# Designing a minibinder against Brachyspira chorismate mutase

How can a small protein grip an exposed strand edge and the helix beside it? The strand offers backbone groups that need well-aligned hydrogen-bond partners, while the surrounding side chains mix greasy surface with charge. This site on chorismate mutase from Brachyspira poses that problem to an 89-residue minibinder.

Target sequence: MNIEKLEEELKRIDEEVANKDRIITDLRIQINNVEEEIWNLRNERANIKQEITKLKNKNRKKYGVAIIRKDYKEDIVEEFETLNECYDYIDRMTRKNKVSNIRIDINPERN

Starting binder: PPNLQTRIVRIIVEAMLEFLDKDPDVRTVRARAEFTDEDGDLVAEATGRATRRDDGTIVIEIGIEFFGDPDDDYTPKIEIEPDDDDDDD

Backbone model:
Amino acid sequence: MNIEKLEEELKRIDEEVANKDRIITDLRIQINNVEEEIWNLRNERANIKQEITKLKNKNRKKYGVAIIRKDYKEDIVEEFETLNECYDYIDRMTRKNKVSNIRIDINPERN
Amino acid sequence: PPNLQTRIVRIIVEAMLEFLDKDPDVRTVRARAEFTDEDGDLVAEATGRATRRDDGTIVIEIGIEFFGDPDDDYTPKIEIEPDDDDDDD
Repeated sequence: MNIEKLEEELKRIDEEVANKDRIITDLRIQINNVEEEIWNLRNERANIKQEITKLKNKNRKKYGVAIIRKDYKEDIVEEFETLNECYDYIDRMTRKNKVSNIRIDINPERN
Repeated sequence: PPNLQTRIVRIIVEAMLEFLDKDPDVRTVRARAEFTDEDGDLVAEATGRATRRDDGTIVIEIGIEFFGDPDDDYTPKIEIEPDDDDDDD
């Protein structure tokens, strides 16, 4: 192997390094574009979730009641239009079993 | 007639809501109620917390502990106060 062949090998390596540098630059541009797309999609997702929450609130009744029994973990179990209906429900559910905790949610006016 | 547990719930809920209605700047109230018989013996203790959430919902949480006979007449003693640890200071 002579000096001329070694110089040709160095040139080939230099060209391959330069080519890989161009590839890295293109990949960085693609990464930036995809990151921007992800950011836009996350914003759209947040807006859609907010709109879903608004629509669910339109359809909720005024009052929700959850009764926590020792045997079960319970969230909102029933919904009503008046507090008196809530009290009637609580009276029915507690006649045979004392409960430790009761939760009442009062939803905002739909107006 | 509603059972004792339901009557206690009604007393505490309506007291906390009246407090919140009088003072729209209060976000959270706490209530504690003691129920005593004619002899002054404690027959029930109830706690409540009512919170205004940012979406406008009021969440009311009520706990009740019984010590005596639920069929007796009772005298309530109720204490309600603001319970907002995130005051402006």

All structures and outcomes here are computed, and none has been confirmed by experiment.

At the start, binder residues 58, 60, 62 and 64 pair through their backbones with the target's Ile106, Ile104, Ile102 and Ser100. The binder's first helix lies against the target's Tyr87, Asp91 and Thr94. Each trial edits the best binder so far, the baseline, and is compared with it.

## Trial 1

What happens with leucine in place of Val9 and isoleucine in place of Thr75?

Result: The pair is predicted to be neutral. Leu9 rests against the target's Tyr87, Ile90 and Ile102, which valine only grazes, but the closer fit brings no evident gain. Position 75 has no lasting target contact either way.

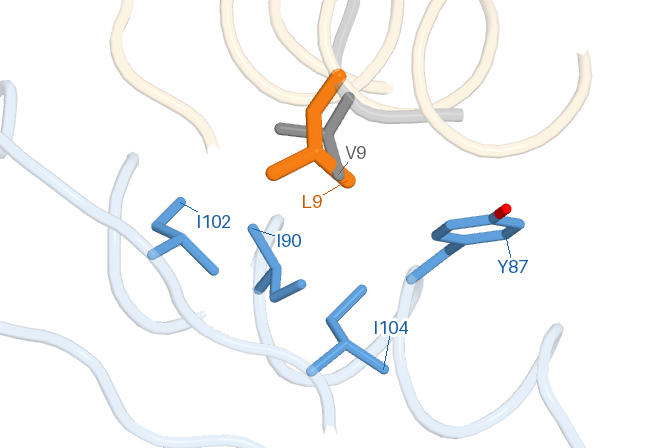
Leucine in place of Val9 beside target Tyr87, Ile90, Ile102 and Ile104, with the old side chain gray, the new one orange and target residues blue. The close-ups each come from a single predicted structure, whose polar contacts are dashed; the discussion ignores those that don't recur across predictions.

## Trial 2

How does the binder fare with glutamine in place of Val9 and methionine in place of Ile58?

Result: It is predicted to bind worse. Met58 keeps the backbone bond to target Ile106 and adds packing there. Gln9 presses against target Ile102, and placing a polar amide in such greasy surroundings may be the cost.

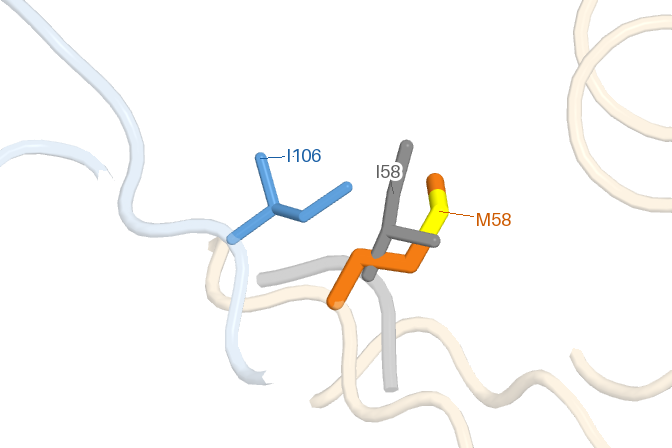
Methionine in place of Ile58, beside target Ile106.

## Trial 3

What about asparagine in place of Asp55 and glutamate in place of Phe66?

Result: Little change is expected. Position 55 still skims target Pro108, while Glu66 gives up the ring's contact with target Lys98. That contact seems dispensable, or is offset by gains such as a backbone bond from binder Pro1 to target Arg95.

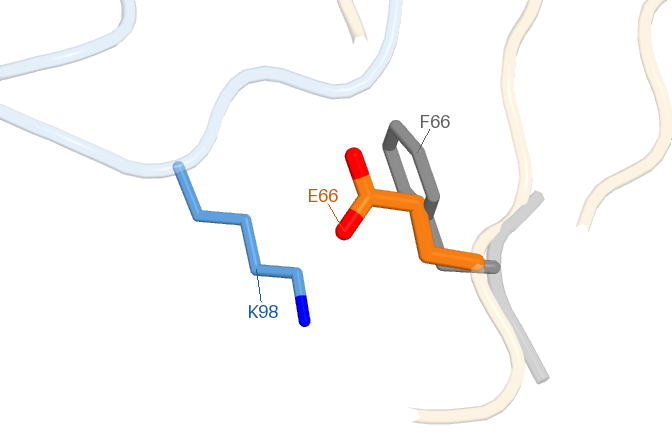
Glutamate in place of Phe66, with target Lys98.

## Trial 4

What follows from tyrosine in place of Gly56 and proline in place of Gly63?

Result: The pair is predicted to be strongly deleterious. The glycines lie at opposite ends of the paired strand, near target Pro108 and Ser100 respectively. The variant cannot be placed reliably, so its contacts are unknown. A bulky ring or a stiffened backbone might disrupt the pairing.

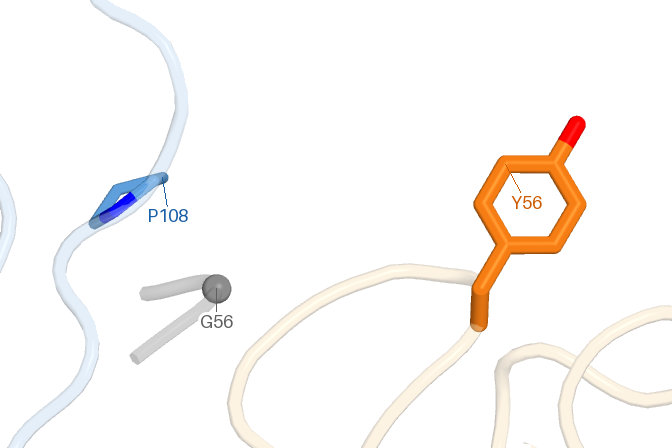
Tyrosine in place of Gly56, laid onto the earlier design's pose near target Pro108.

## Trial 5

What is the effect of arginine in place of Ile58 and aspartate in place of Phe66?

Result: Predicted binding stays about level. Arg58 keeps its backbone bond and adds packing against target Ile106, but brings positive charge near target Lys62. Asp66 loses the contact with target Lys98. These changes may cancel.

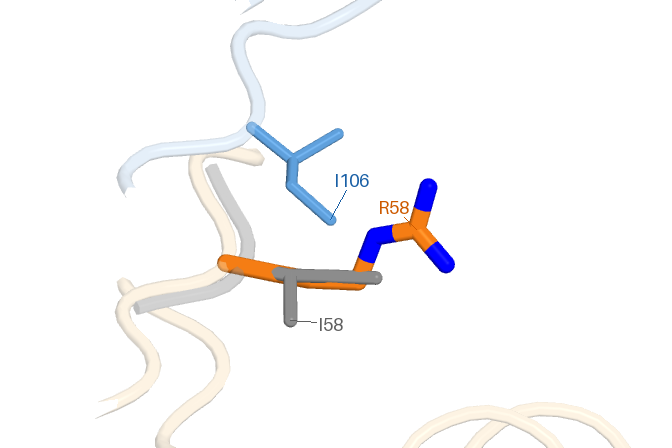
Arginine in place of Ile58, beside target Ile106.

## Trial 6

How does the design respond to tyrosine in place of Pro2 and proline in place of Ile64?

Result: The pair is predicted to improve binding, and both edits enter the baseline. Where Pro2 hardly reaches target Asp91, Tyr2 lies against Tyr87, Asp88 and Asp91 and hydrogen-bonds to Asp88. Pro64, lacking an amide hydrogen, loses the backbone bond to target Ser100. Tyrosine's broad ring and hydroxyl are the likelier source of the gain, though neither edit is tested alone.

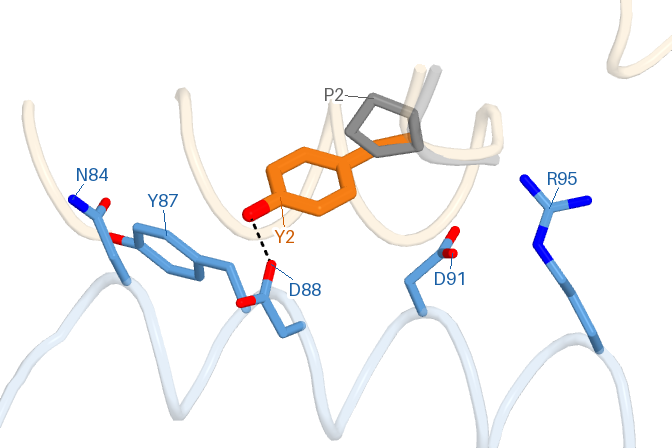
Tyrosine in place of Pro2, with target Asn84, Tyr87, Asp88, Asp91 and Arg95.

## Trial 7

What happens with tyrosine in place of Val9 and methionine in place of Asp55?

Result: These edits are expected to hurt. Tyr9 meets target Ile90 and Ile102 and bonds to the Ser100 backbone, while Met55 reaches target Gln50, Thr53 and Lys54. Binder Ile60, however, loses its packing against target Ile104, so the added bulk may shift the fit.

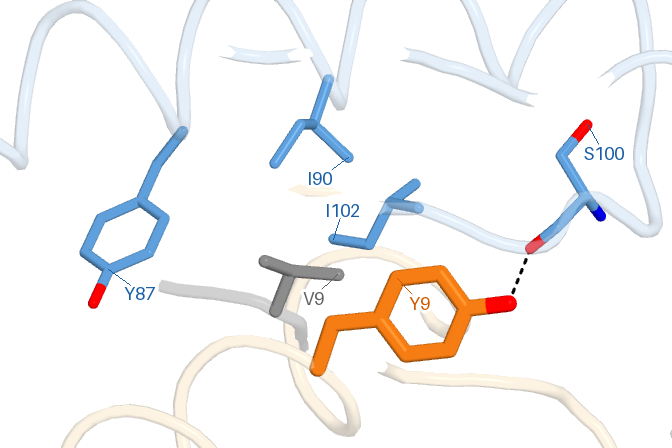
Tyrosine in place of Val9, among target Tyr87, Ile90, Ser100 and Ile102.

## Trial 8

What about valine in place of Thr51 and isoleucine in place of Val59?

Result: The predicted effect is neutral. Position 51 stays off the interface, and Ile59 leans on target Arg103 as valine does. Binder Ile60 loses packing against target Ile104 and Ile106 without an evident penalty.

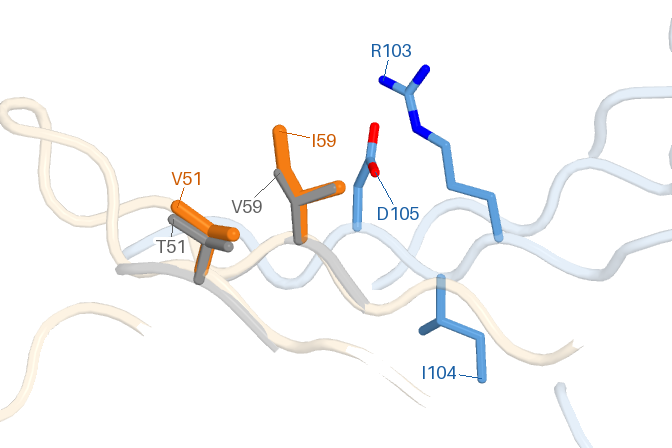
Isoleucine in place of Val59 and valine in place of Thr51, with target Arg103, Ile104 and Asp105.

## Trial 9

What does threonine do in place of both Val9 and Val59?

Result: The design is predicted to bind about as well. Thr9, similar to valine in shape, only brushes target Ile90 and Ile102. Thr59 retains contact with target Arg103 and hydrogen-bonds to Asp105, perhaps merely replacing a bond to water.

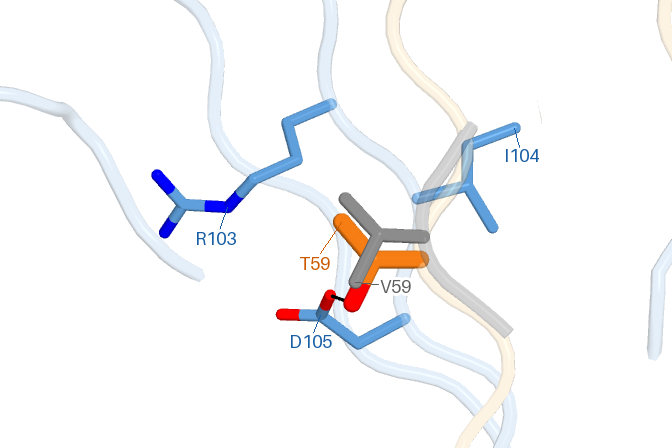
Threonine in place of Val59, beside target Arg103, Ile104 and Asp105.

## Trial 10

What follows from serine in place of Gln5 and isoleucine in place of Val59?

Result: The pair is expected neither to help nor to hurt. The shorter Ser5 loses touch with target Thr94, and binder Tyr2 parts from target Asp88. Ile59 spans target Arg103 and Asp105, and binder Thr6 gains a bond to target Asp91, possibly compensating.

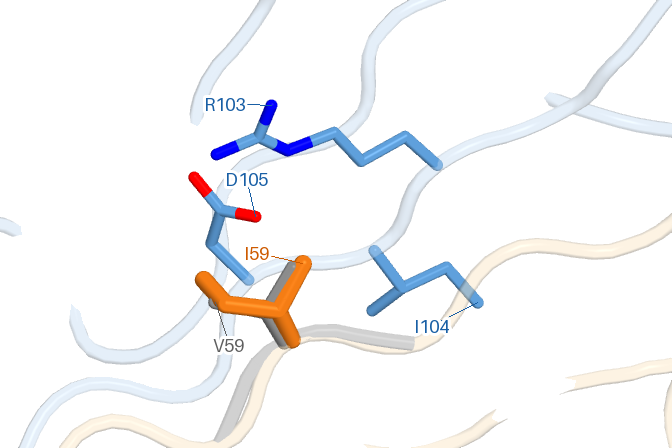
Isoleucine in place of Val59, beside target Arg103, Ile104 and Asp105.

## Trial 11

How does the binder fare with leucine in place of Ile60 and valine in place of Pro64?

Result: Predicted binding hardly moves. Leu60 preserves the hydrophobic contacts with target Ile104 and Ile106. Val64 restores the backbone bond to target Ser100, so that end of the pairing appears to matter little.

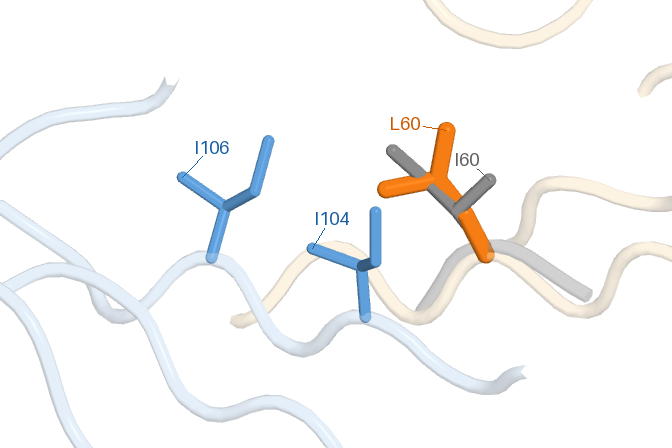
Leucine in place of Ile60, beside target Ile104 and Ile106.

## Trial 12

What is the effect of threonine in place of Val9 and proline in place of the binder's Asp87?

Result: The pair is predicted to be beneficial, and both edits join the baseline. Like valine, Thr9 only grazes target Ile90 and Ile102, and binder position 87 makes no lasting target contact before or after. The contacts do not explain the gain. Thr9 also appears in the neutral trial 9, so it cannot simply take the credit.

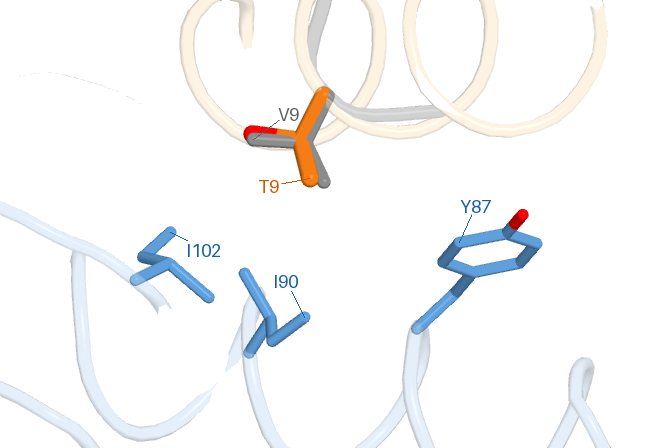
Threonine in place of Val9, near target Tyr87, Ile90 and Ile102.

## Trial 13

What about threonine in place of Gln5 and proline in place of Asp84?

Result: These edits are predicted to be neutral. Thr5 maintains glutamine's contact with target Thr94, plausibly through its methyl group. Position 84, in the binder's tail, remains without a steady partner on the target.

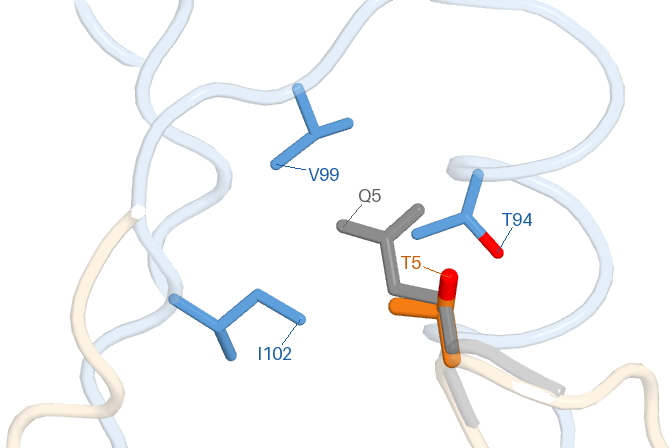
Threonine in place of Gln5, with target Thr94, Val99 and Ile102.

## Trial 14

What does methionine do in place of both Ile60 and Glu61?

Result: No real change in binding is expected. Met60 keeps the backbone bond and the packing against target Ile104 and Ile106, suggesting tolerance for different hydrophobic shapes. Met61 adds target Ile68 and Asn101 to the existing Arg103 contact, but binder Arg53 now approaches that like-charged arginine, perhaps offsetting any gain.

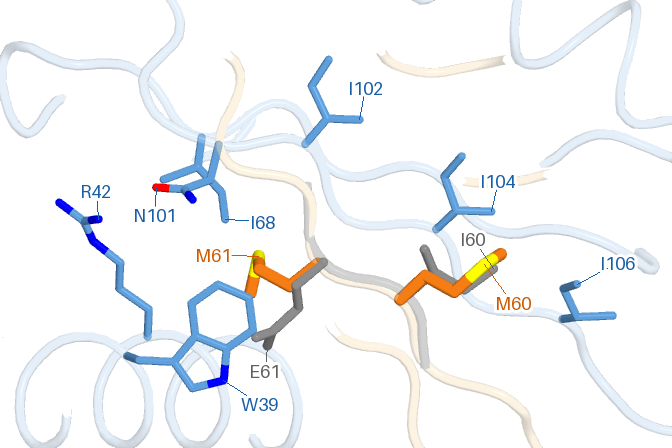
Methionine in place of Ile60 and Glu61, with the old binder laid onto the new pose near target Ile68, Asn101, Ile104 and Ile106.

## Trial 15

What happens with glycine in place of Arg10 and phenylalanine in place of Leu17?

Result: The pair is predicted to impair binding. Gly10 gives up most of arginine's contact with target Tyr87, and binder Glu14 stops packing on that ring. Phe17 still meets target Ile106, but binder Ile60 loses its packing. Uncovering the tyrosine, loosening the helix with glycine or crowding the strand could each contribute.

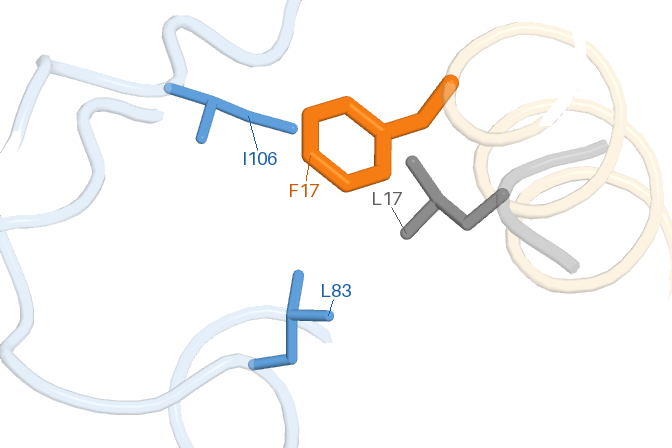
Phenylalanine in place of Leu17, with target Leu83 and Ile106.

## Trial 16

How does the design respond to asparagine in place of Arg10 and glutamine in place of Glu61?

Result: It is predicted to bind worse. Asn10 still touches target Tyr87, but binder Glu14 again loses its packing there. Gln61 largely withdraws from target Arg103, perhaps for want of a negative charge. Either edit could be responsible.

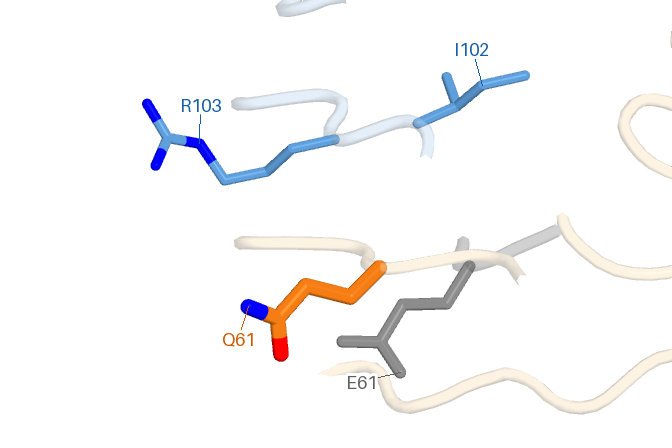
Glutamine in place of Glu61, near target Ile102 and Arg103.

## Trial 17

What follows from histidine in place of Asp55 and threonine in place of Ile58?

Result: A neutral effect is predicted. His55 skims target Pro108 as aspartate does. Thr58 keeps the bond to target Ile106, which runs between backbones and so asks little of the side chain.

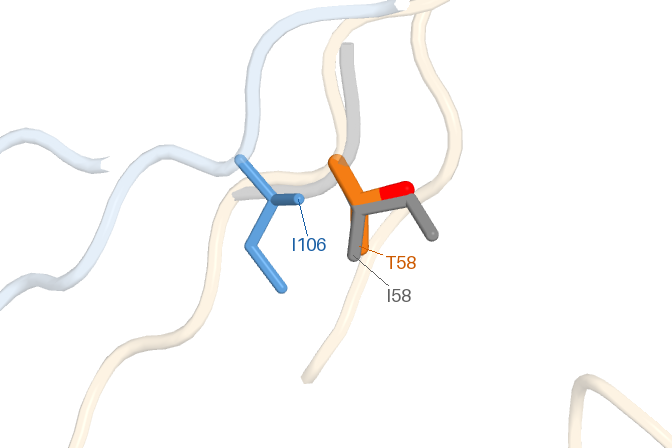
Threonine in place of Ile58, beside target Ile106.

## Trial 18

What about asparagine in place of Tyr2 and lysine in place of Thr6?

Result: Together they are expected to hurt. Asn2 loses all of tyrosine's contacts with the target helix. Lys6 forms a salt bridge with target Asp88 but gives up threonine's contact with Ile90 and its bond to the Asp91 backbone. Binder Pro1 and Asn3 also lose their hydrogen bonds, suggesting that one charge pair cannot replace a closely seated N-terminus.

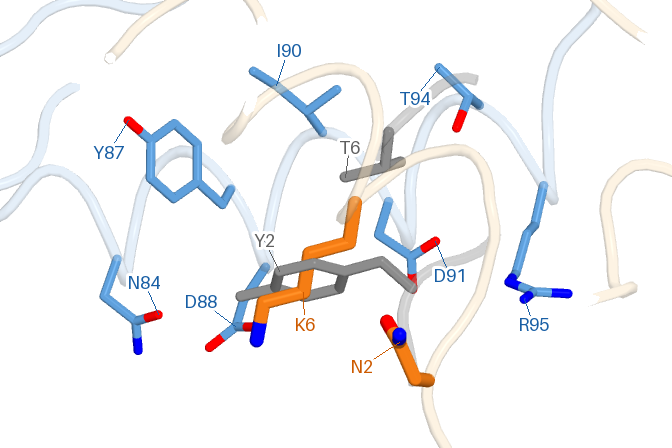
Lysine in place of Thr6 and asparagine in place of Tyr2, with target Tyr87, Asp88, Asp91, Thr94 and Arg95.

## Trial 19

How does the binder fare with lysine in place of Ile58 and valine in place of Ile62?

Result: Predicted binding is about the same. Lys58 and Val62 keep their backbone bonds to target Ile106 and Ile102, respectively. Valine, branched like isoleucine, probably suits the strand equally well.

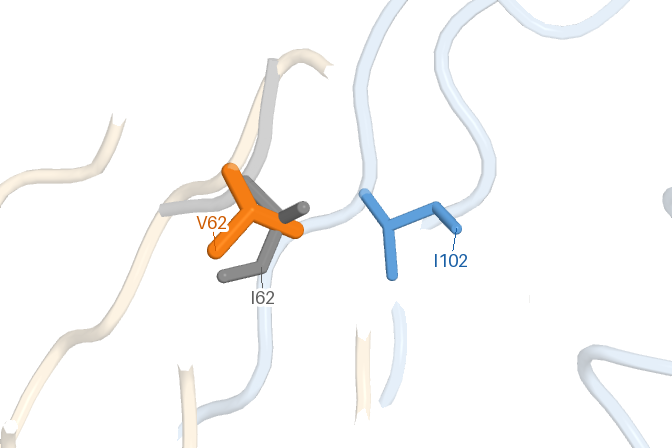
Valine in place of Ile62, beside target Ile102.

## The final design

The best design is the one from trial 12, predicted to bind far better than the start. It carries tyrosine in place of Pro2, threonine in place of Val9, and proline in place of both Ile64 and Asp87.

Final binder: PYNLQTRITRIIVEAMLEFLDKDPDVRTVRARAEFTDEDGDLVAEATGRATRRDDGTIVIEIGPEFFGDPDDDYTPKIEIEPDDDDPDD

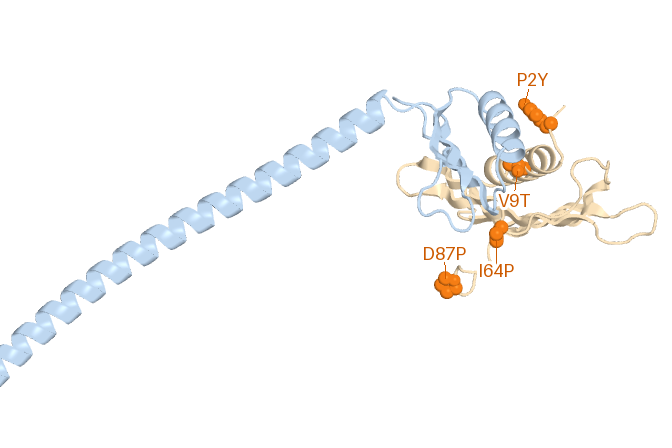
The whole final complex, with the target pale blue, the binder pale orange and side chains that differ from the start as orange spheres.

## What this target wants

Along the target strand, the predictions favor backbone pairing from binder positions 58, 60 and 62 to Ile106, Ile104 and Ile102. Position 58 accepts varied side chains, while 60 takes isoleucine, leucine or methionine and 62 takes isoleucine or valine. Facing target Arg103, a branched residue suits position 59, and glutamate or methionine suits 61.

Along the target helix, they favor tyrosine at binder position 2, hydrogen bonds from Asn3 and Thr6, and the long side chains of Arg10 and Glu14 against target Tyr87. Position 9 accommodates threonine, valine or leucine.

They argue against glutamine or tyrosine at 9, shortening Arg10, combining Asn2 with Lys6 and, most strongly, combining Tyr56 with Pro63. Each warning comes from paired edits, so the blame on any single residue remains an inference.